The binder, a nanobody, covers a patch of helices and loops on a Bacteroidota protein containing a group II intron maturase-specific domain.

Target: MTFKSVVGIAQKLNPRIRGWINYYGKYRISNLHSVFKLVNLRLVRWARIRYKRYKTSIKRAYKWLTRVQQQYPYLFYHWQLGFLS

Starting nanobody: QVQLQESGGGLVQAGGSLRLSCAASGGTSRTNVMGWFRQAPGKEREFVAASHKILDHTYYADSVRGRFTISRDNAKNTVYLEMNSLKPEDTAVYYCAAFYKFYSSGYSVSDADFWGQGTQVTVSS

Numbering runs sequentially along each chain, with no antibody scheme. All structures and binding outcomes here come from computation, not measurement. Each step edits the template, the best design so far. Edited residues belong to the binder, and the residues they touch belong to the target.

## Step 1

Problem: Arg30 (CDR1) rests on Pro73 and Tyr74, and His57 (CDR2) on Ile29. In CDR3, Lys101 touches Leu84 and hydrogen-bonds to Ser85's backbone, while Phe102 contacts Ile29, His33, Gly82 and Phe83. With R30W, H57Y, K101R and F102I, would predicted binding suffer?

Solution: No, it holds steady, and the template stays. Trp30 adds Gln80, and Tyr57 keeps Ile29. Ile102 loses Ile29 and His33 but preserves a backbone hydrogen bond to Gly82. Bonds to Ser85, Tyr74 and His33 disappear, so gains may offset losses.

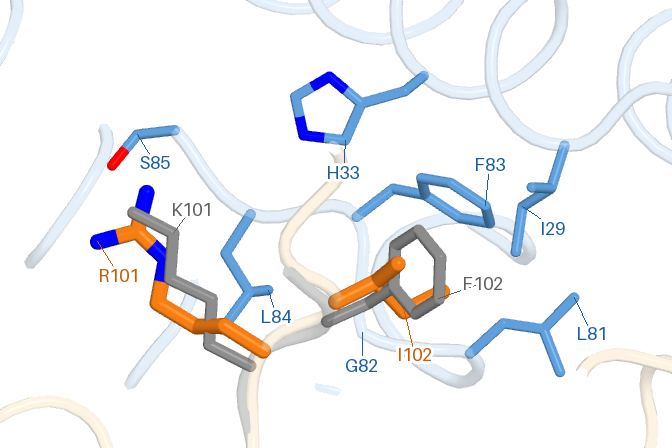
F102I and K101R near Ile29, His33, Gly82 and Leu84, with old side chains gray, new ones orange and target residues blue. Throughout, dashed lines are the polar contacts of just the one model drawn; a bond that most other predictions lack is treated as absent in the text.

## Step 2

Problem: His57 and Phe102 both lean on Ile29. Classify the predicted effect of H57I with F102L: enhancing, neutral or detrimental?

Solution: Strongly detrimental, with no reliable placement on the target. Both new side chains are hydrophobic, but they may fit Ile29 less well than flat rings do.

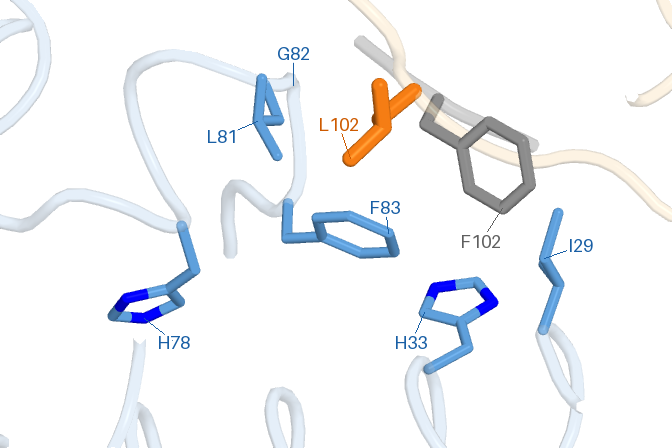
F102L, overlaid on the template's pose, near Ile29, His33 and Phe83.

## Step 3

Problem: In CDR3, Tyr100 grazes Gly82 and Leu84, Lys101 holds Leu84 and Ser85, Phe102 spans Ile29 to Phe83, and Ser104 hydrogen-bonds to His33. Are Y100N, K101Y, F102W and S104D a predicted upgrade?

Solution: No, a large downgrade, and the binding mode is uncertain. Tryptophan may crowd position 102, though any of the four could be responsible.

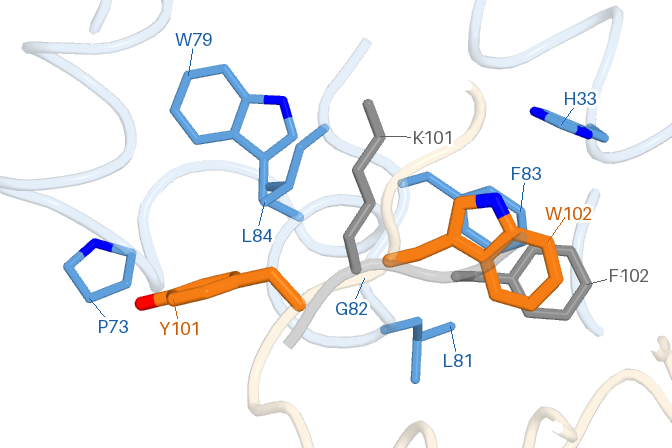
F102W and K101Y near His33, Gly82, Phe83 and Leu84.

## Step 4

Problem: In CDR2, Ile54 sits against Leu81, and Leu55 against Ile29 and Phe83. Do I54N and L55P compromise predicted recognition?

Solution: Yes, severely, leaving no dependable pose. Polar asparagine and short, rigid proline probably cover this hydrophobic patch poorly.

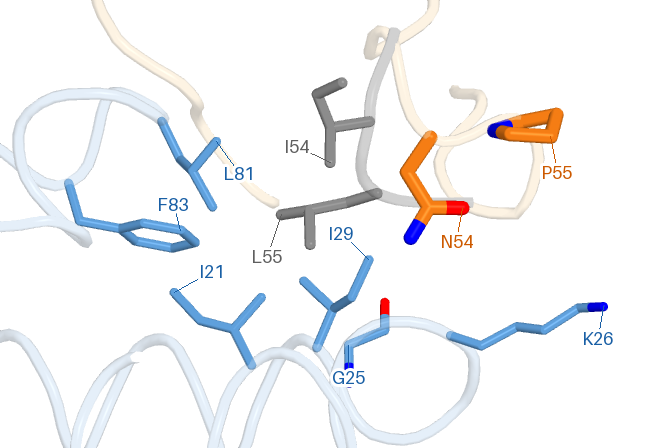
L55P and I54N, overlaid on the template's pose, near Ile29, Leu81 and Phe83.

## Step 5

Problem: Asn32 (CDR1) touches Leu81 and hydrogen-bonds to Gln80's backbone. Leu55 and Phe102 share Ile29 and Phe83, and Lys101 reaches Leu84 and Ser85. Tighter or looser predicted binding after N32Y, L55Y, K101P and F102Y?

Solution: Much looser, with no settled pose. Three tyrosines may overfill the interface, and proline could distort CDR3.

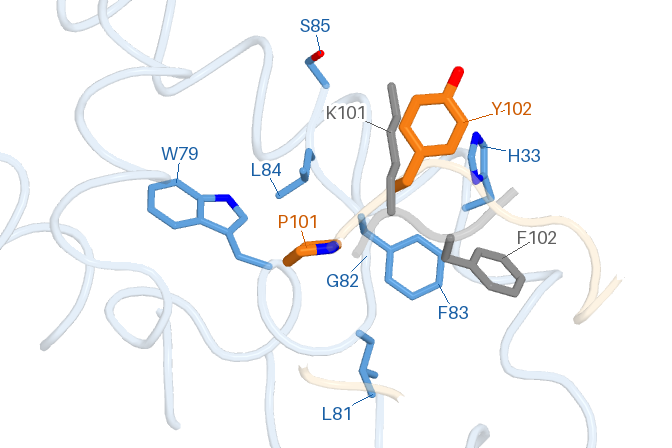
F102Y and K101P near His33, Gly82, Leu84 and Ser85.

## Step 6

Problem: Ser29 (CDR1) hydrogen-bonds to Tyr74, while Thr31, Val33 and Lys53 make no lasting contact. With S29F, T31I, V33S and K53R, would predicted binding suffer?

Solution: Yes, it suffers, and the pose is uncertain. Contacts offer little explanation, although V33S might weaken the loop's own packing.

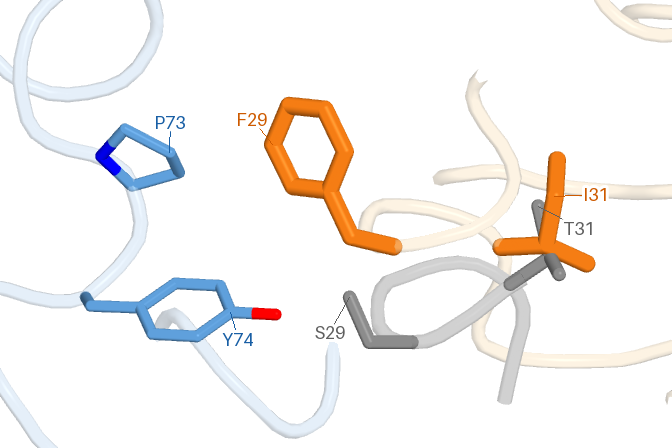
S29F and T31I near Pro73 and Tyr74.

## Step 7

Problem: Arg30 covers Pro73 and Tyr74, Tyr100 skims Gly82 and Leu84, and Phe102 and Ser104 meet His33. Are R30K, Y100E, F102I and S104G predicted to be enhancing, neutral or detrimental?

Solution: Detrimental, without a trustworthy pose. F102I was tolerated in step 1, so suspicion falls on its companions or the combination. Glycine, for example, cannot make serine's side-chain hydrogen bond.

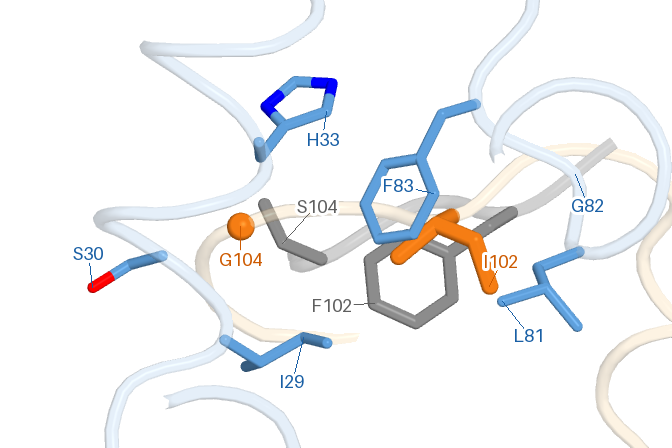
F102I and S104G near Ile29, His33 and Phe83.

## Step 8

Problem: Asp56 (CDR2) touches Lys26, Tyr100 and Lys101 lie by Leu84, and Ser104 bonds to His33. Do D56G, Y100R, K101N and S104Y make a predicted upgrade?

Solution: No, a downgrade, and the binder finds no clear position. Glycine and asparagine may be too short to keep the Lys26 and Ser85 contacts.

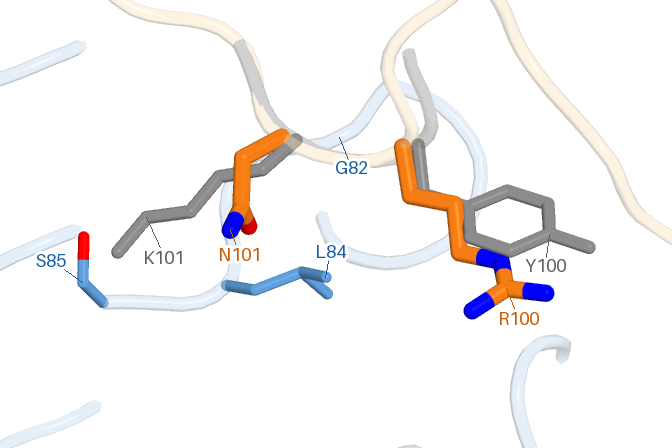
K101N and Y100R near Gly82, Leu84 and Ser85.

## Step 9

Problem: Phe102 and Ser104 both engage His33. Do F102W and S104K compromise predicted recognition?

Solution: Yes, recognition is compromised and the pose is unresolved. Both residues grow, which suggests limited room around His33.

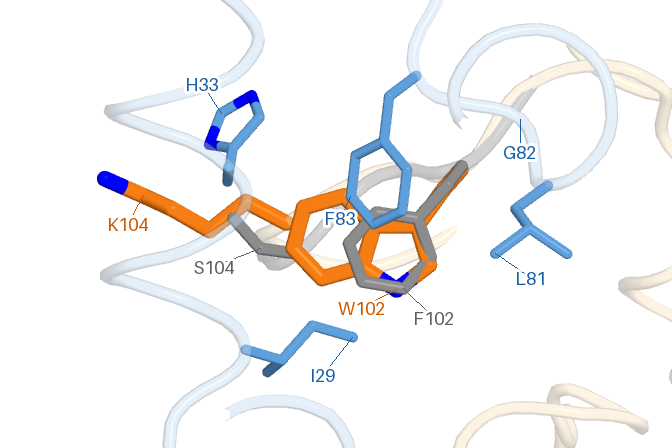
F102W and S104K near Ile29, His33 and Phe83.

## Step 10

Problem: Ser29 hydrogen-bonds to Tyr74, and Tyr103 (CDR3) has no persistent contact. Tighter or looser predicted binding after S29F and Y103P?

Solution: Much tighter, and this becomes the template. Phe29 packs against Tyr74, and Pro103's backbone accepts a hydrogen bond from His33. Leu55 gains Leu81 and Ser104 nestles against His33, while Arg30 leaves Tyr74 and Lys101 slips from Leu84 and Ser85. Aromatic packing and a stiffer CDR3 may both help, but S29F also appeared in step 6, so it is no guarantee.

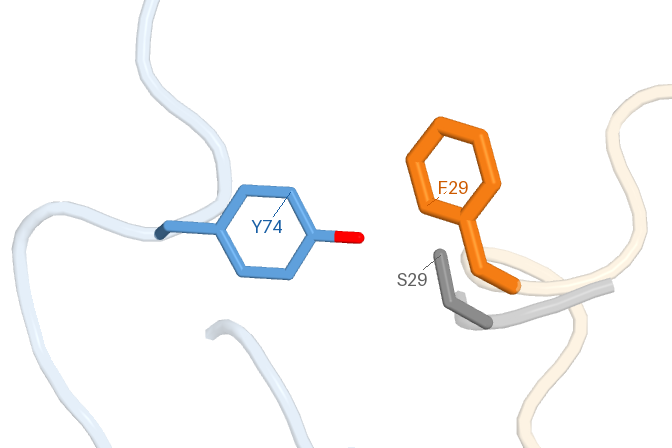
S29F beside Tyr74.

## Step 11

Problem: Arg30 touches Pro73, Ile54 and Leu55 meet Leu81, and Leu55 and Phe102 cover Ile29 and Phe83. With R30T, I54V, L55Y and F102E, would predicted binding suffer?

Solution: Yes, badly, and no convincing pose emerges. Burying glutamate's charge in a hydrophobic site is one likely cost.

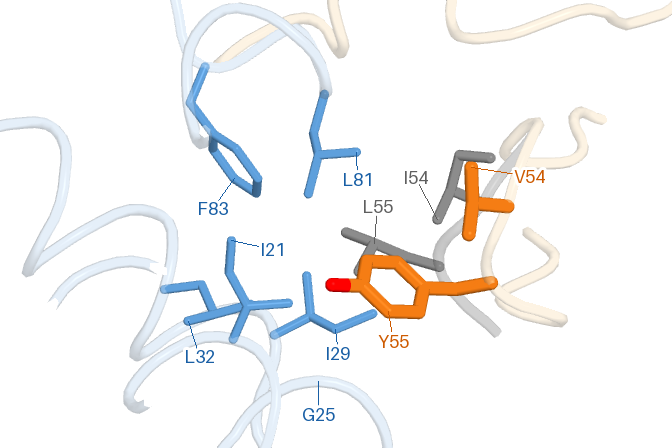
L55Y and I54V, overlaid on the template's pose, near Ile29, Leu81 and Phe83.

## Step 12

Problem: Tyr100 brushes Gly82 and Leu84, and Pro103 bonds to His33. Classify Y100W with P103A for predicted affinity: enhancing, neutral or detrimental?

Solution: Detrimental. Trp100 reaches Pro73 and Leu84 and hydrogen-bonds to Trp79's backbone, but Ala103 makes no steady contact. Ser104 also loses His33, and Leu55 loses Leu81. Proline's hold on the loop may matter more than the added contacts.

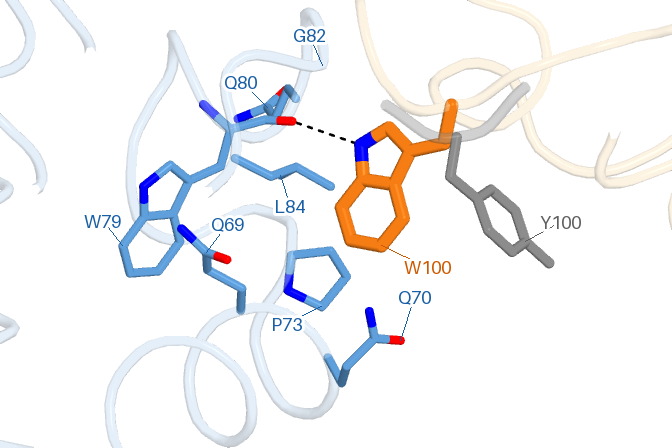
Y100W near Pro73, Trp79 and Leu84.

## Step 13

Problem: His52 (CDR2) touches Leu81 and hydrogen-bonds to its backbone, Leu55 and Phe102 cover Ile29 and Phe83, and Ser104 meets His33. Are H52L, L55R, F102P and S104Q a predicted upgrade?

Solution: No, a steep downgrade with no reliable pose. Leucine cannot make histidine's hydrogen bond, arginine brings charge to a greasy patch, and proline lacks a backbone NH to offer Gly82. Each could contribute.

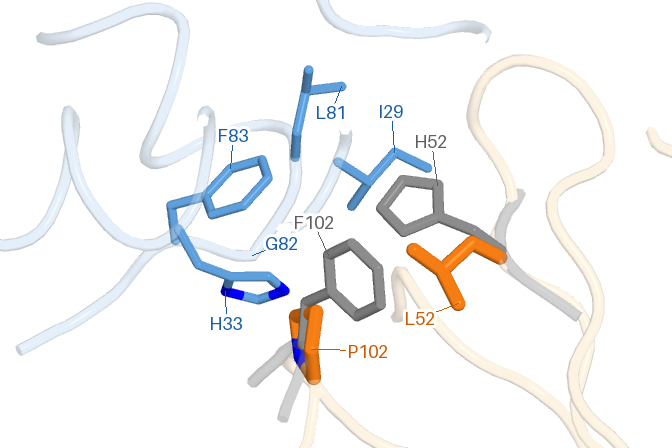
F102P and H52L, overlaid on the template's pose, near Leu81, Gly82 and Phe83.

## Step 14

Problem: His57 rests on Ile29, and Lys101 now only skims Gly82, Leu84 and Ser85. Do H57I and K101D compromise predicted recognition?

Solution: Yes, greatly, and the placement is uncertain. Aspartate may be repelled by the carboxylate of Ser85, which ends the modelled chain. H57I, shared with step 2, is also suspect.

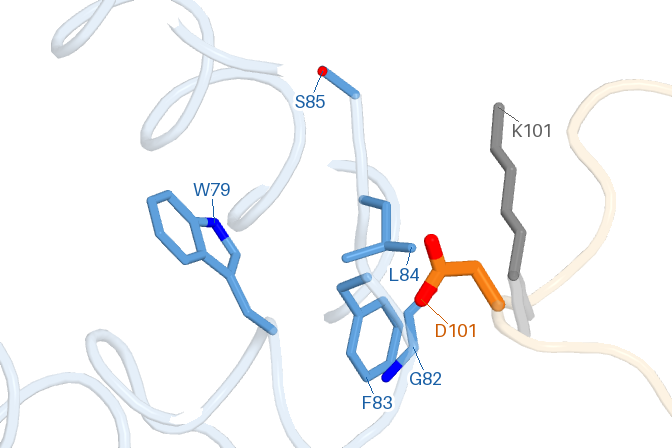
K101D, overlaid on the template's pose, near Gly82, Leu84 and Ser85.

## Step 15

Problem: Lys53 has no stable contact, Ile54 touches Leu81, Asp56 grazes Gly25 and Ile29, and Tyr100 grazes Gly82 and Leu84. Tighter or looser predicted binding after K53R, I54T, D56L and Y100W?

Solution: Tighter, giving a new template. Arg53 hydrogen-bonds to Gln80's backbone, Leu56 lies along Lys26, and Trp100 spreads over Gln69, Gln70 and Leu84. Thr54 keeps little of Leu81, but Lys101 regains Leu84 and Ser85, and Phe29 takes over Pro73 from Arg30. Broader coverage probably helps, and unlike in step 12, Trp100 is accompanied by Pro103.

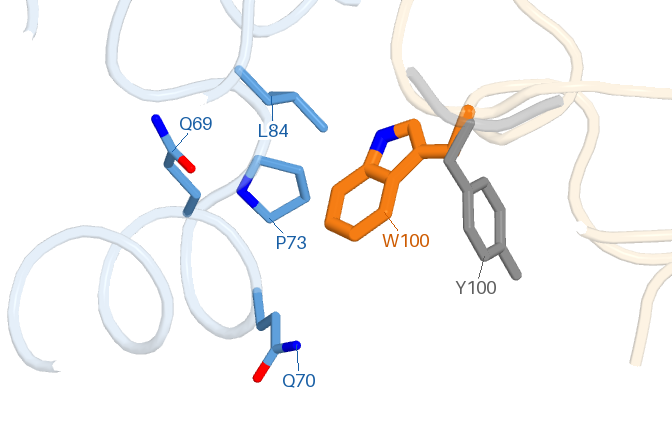
Y100W near Gln69, Gln70 and Leu84.

## Step 16

Problem: Asn32 sits against Leu81 and Gly82, while Phe102 contacts Ile29, His33, Gly82 and Phe83. With N32T and F102Y, would predicted binding suffer?

Solution: Yes, heavily, and the binder shifts. Thr32 loses steady contact, and Tyr102 only touches Gly82, without the backbone bond. Contacts with Lys26, Leu84 and Ser85 also go. The added hydroxyl may not fit, though N32T could share the blame.

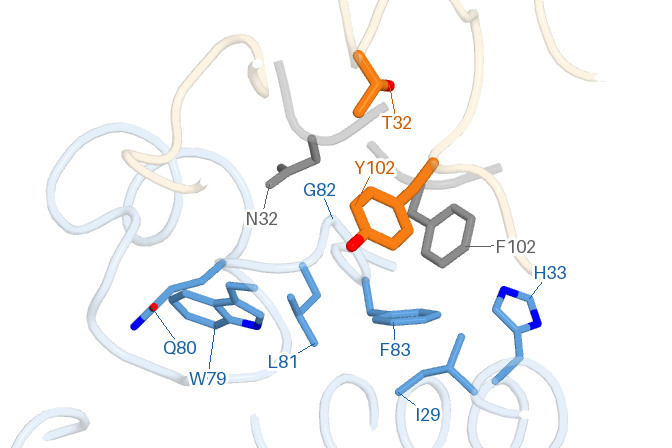
F102Y and N32T near Ile29, His33, Leu81 and Gly82.

## Step 17

Problem: Thr31 has no regular partner, Leu56 touches Lys26, Trp100 covers Gln69, Gln70 and Leu84, and Pro103 bonds to His33. Are T31I, L56D, W100Y and P103H predicted to be enhancing, neutral or detrimental?

Solution: Strongly detrimental. Ile31, Asp56 and His103 make no lasting contact, and Tyr100 merely brushes Gly82. Undoing two edits from step 15 while removing the proline probably costs both coverage and rigidity.

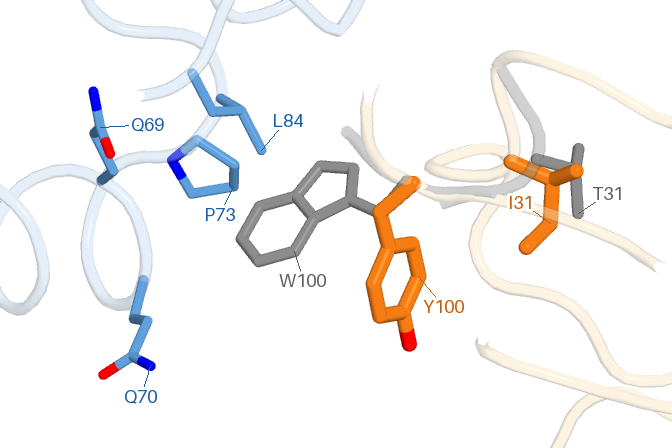
W100Y and T31I near Gln69, Gln70, Pro73 and Leu84.

## What the target wants

The best design comes from step 15 and carries S29F, K53R, I54T, D56L, Y100W and Y103P. It has a confidently modelled interface and is predicted to bind far better than the start.

Final nanobody: QVQLQESGGGLVQAGGSLRLSCAASGGTFRTNVMGWFRQAPGKEREFVAASHRTLLHTYYADSVRGRFTISRDNAKNTVYLEMNSLKPEDTAVYYCAAFWKFPSSGYSVSDADFWGQGTQVTVSS

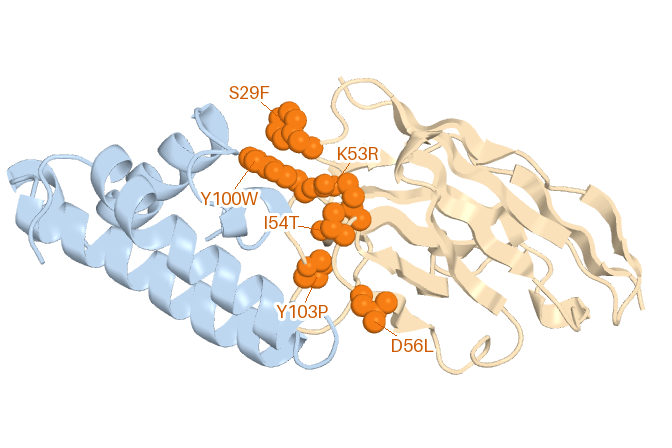
The final complex, with the target pale blue, the binder pale orange and side chains that differ from the start as orange spheres.

The predictions favor a hydrophobic center, with the binder's Leu55 and Phe102 on the target's Ile29 and Phe83, and His57's ring also on Ile29. The target's Gln80 to Ser85 stretch offers backbone hydrogen bonds to the binder's Arg53, His52, Phe102 and Lys101, with Asn32 packed alongside. At the edges, the favored binder residues are aromatic Phe29 on Pro73 and Tyr74, nonpolar Leu56 on Lys26, broad Trp100 on Gln69, Gln70 and Leu84, and rigid Pro103 with small Ser104 at His33.

The predictions disfavor charge or extra bulk at binder positions 55 and 102, large residues at 104, an acid at 101, and losing the ring at 57 or the proline at 103. Every step made several edits, so these preferences are inferred from combinations.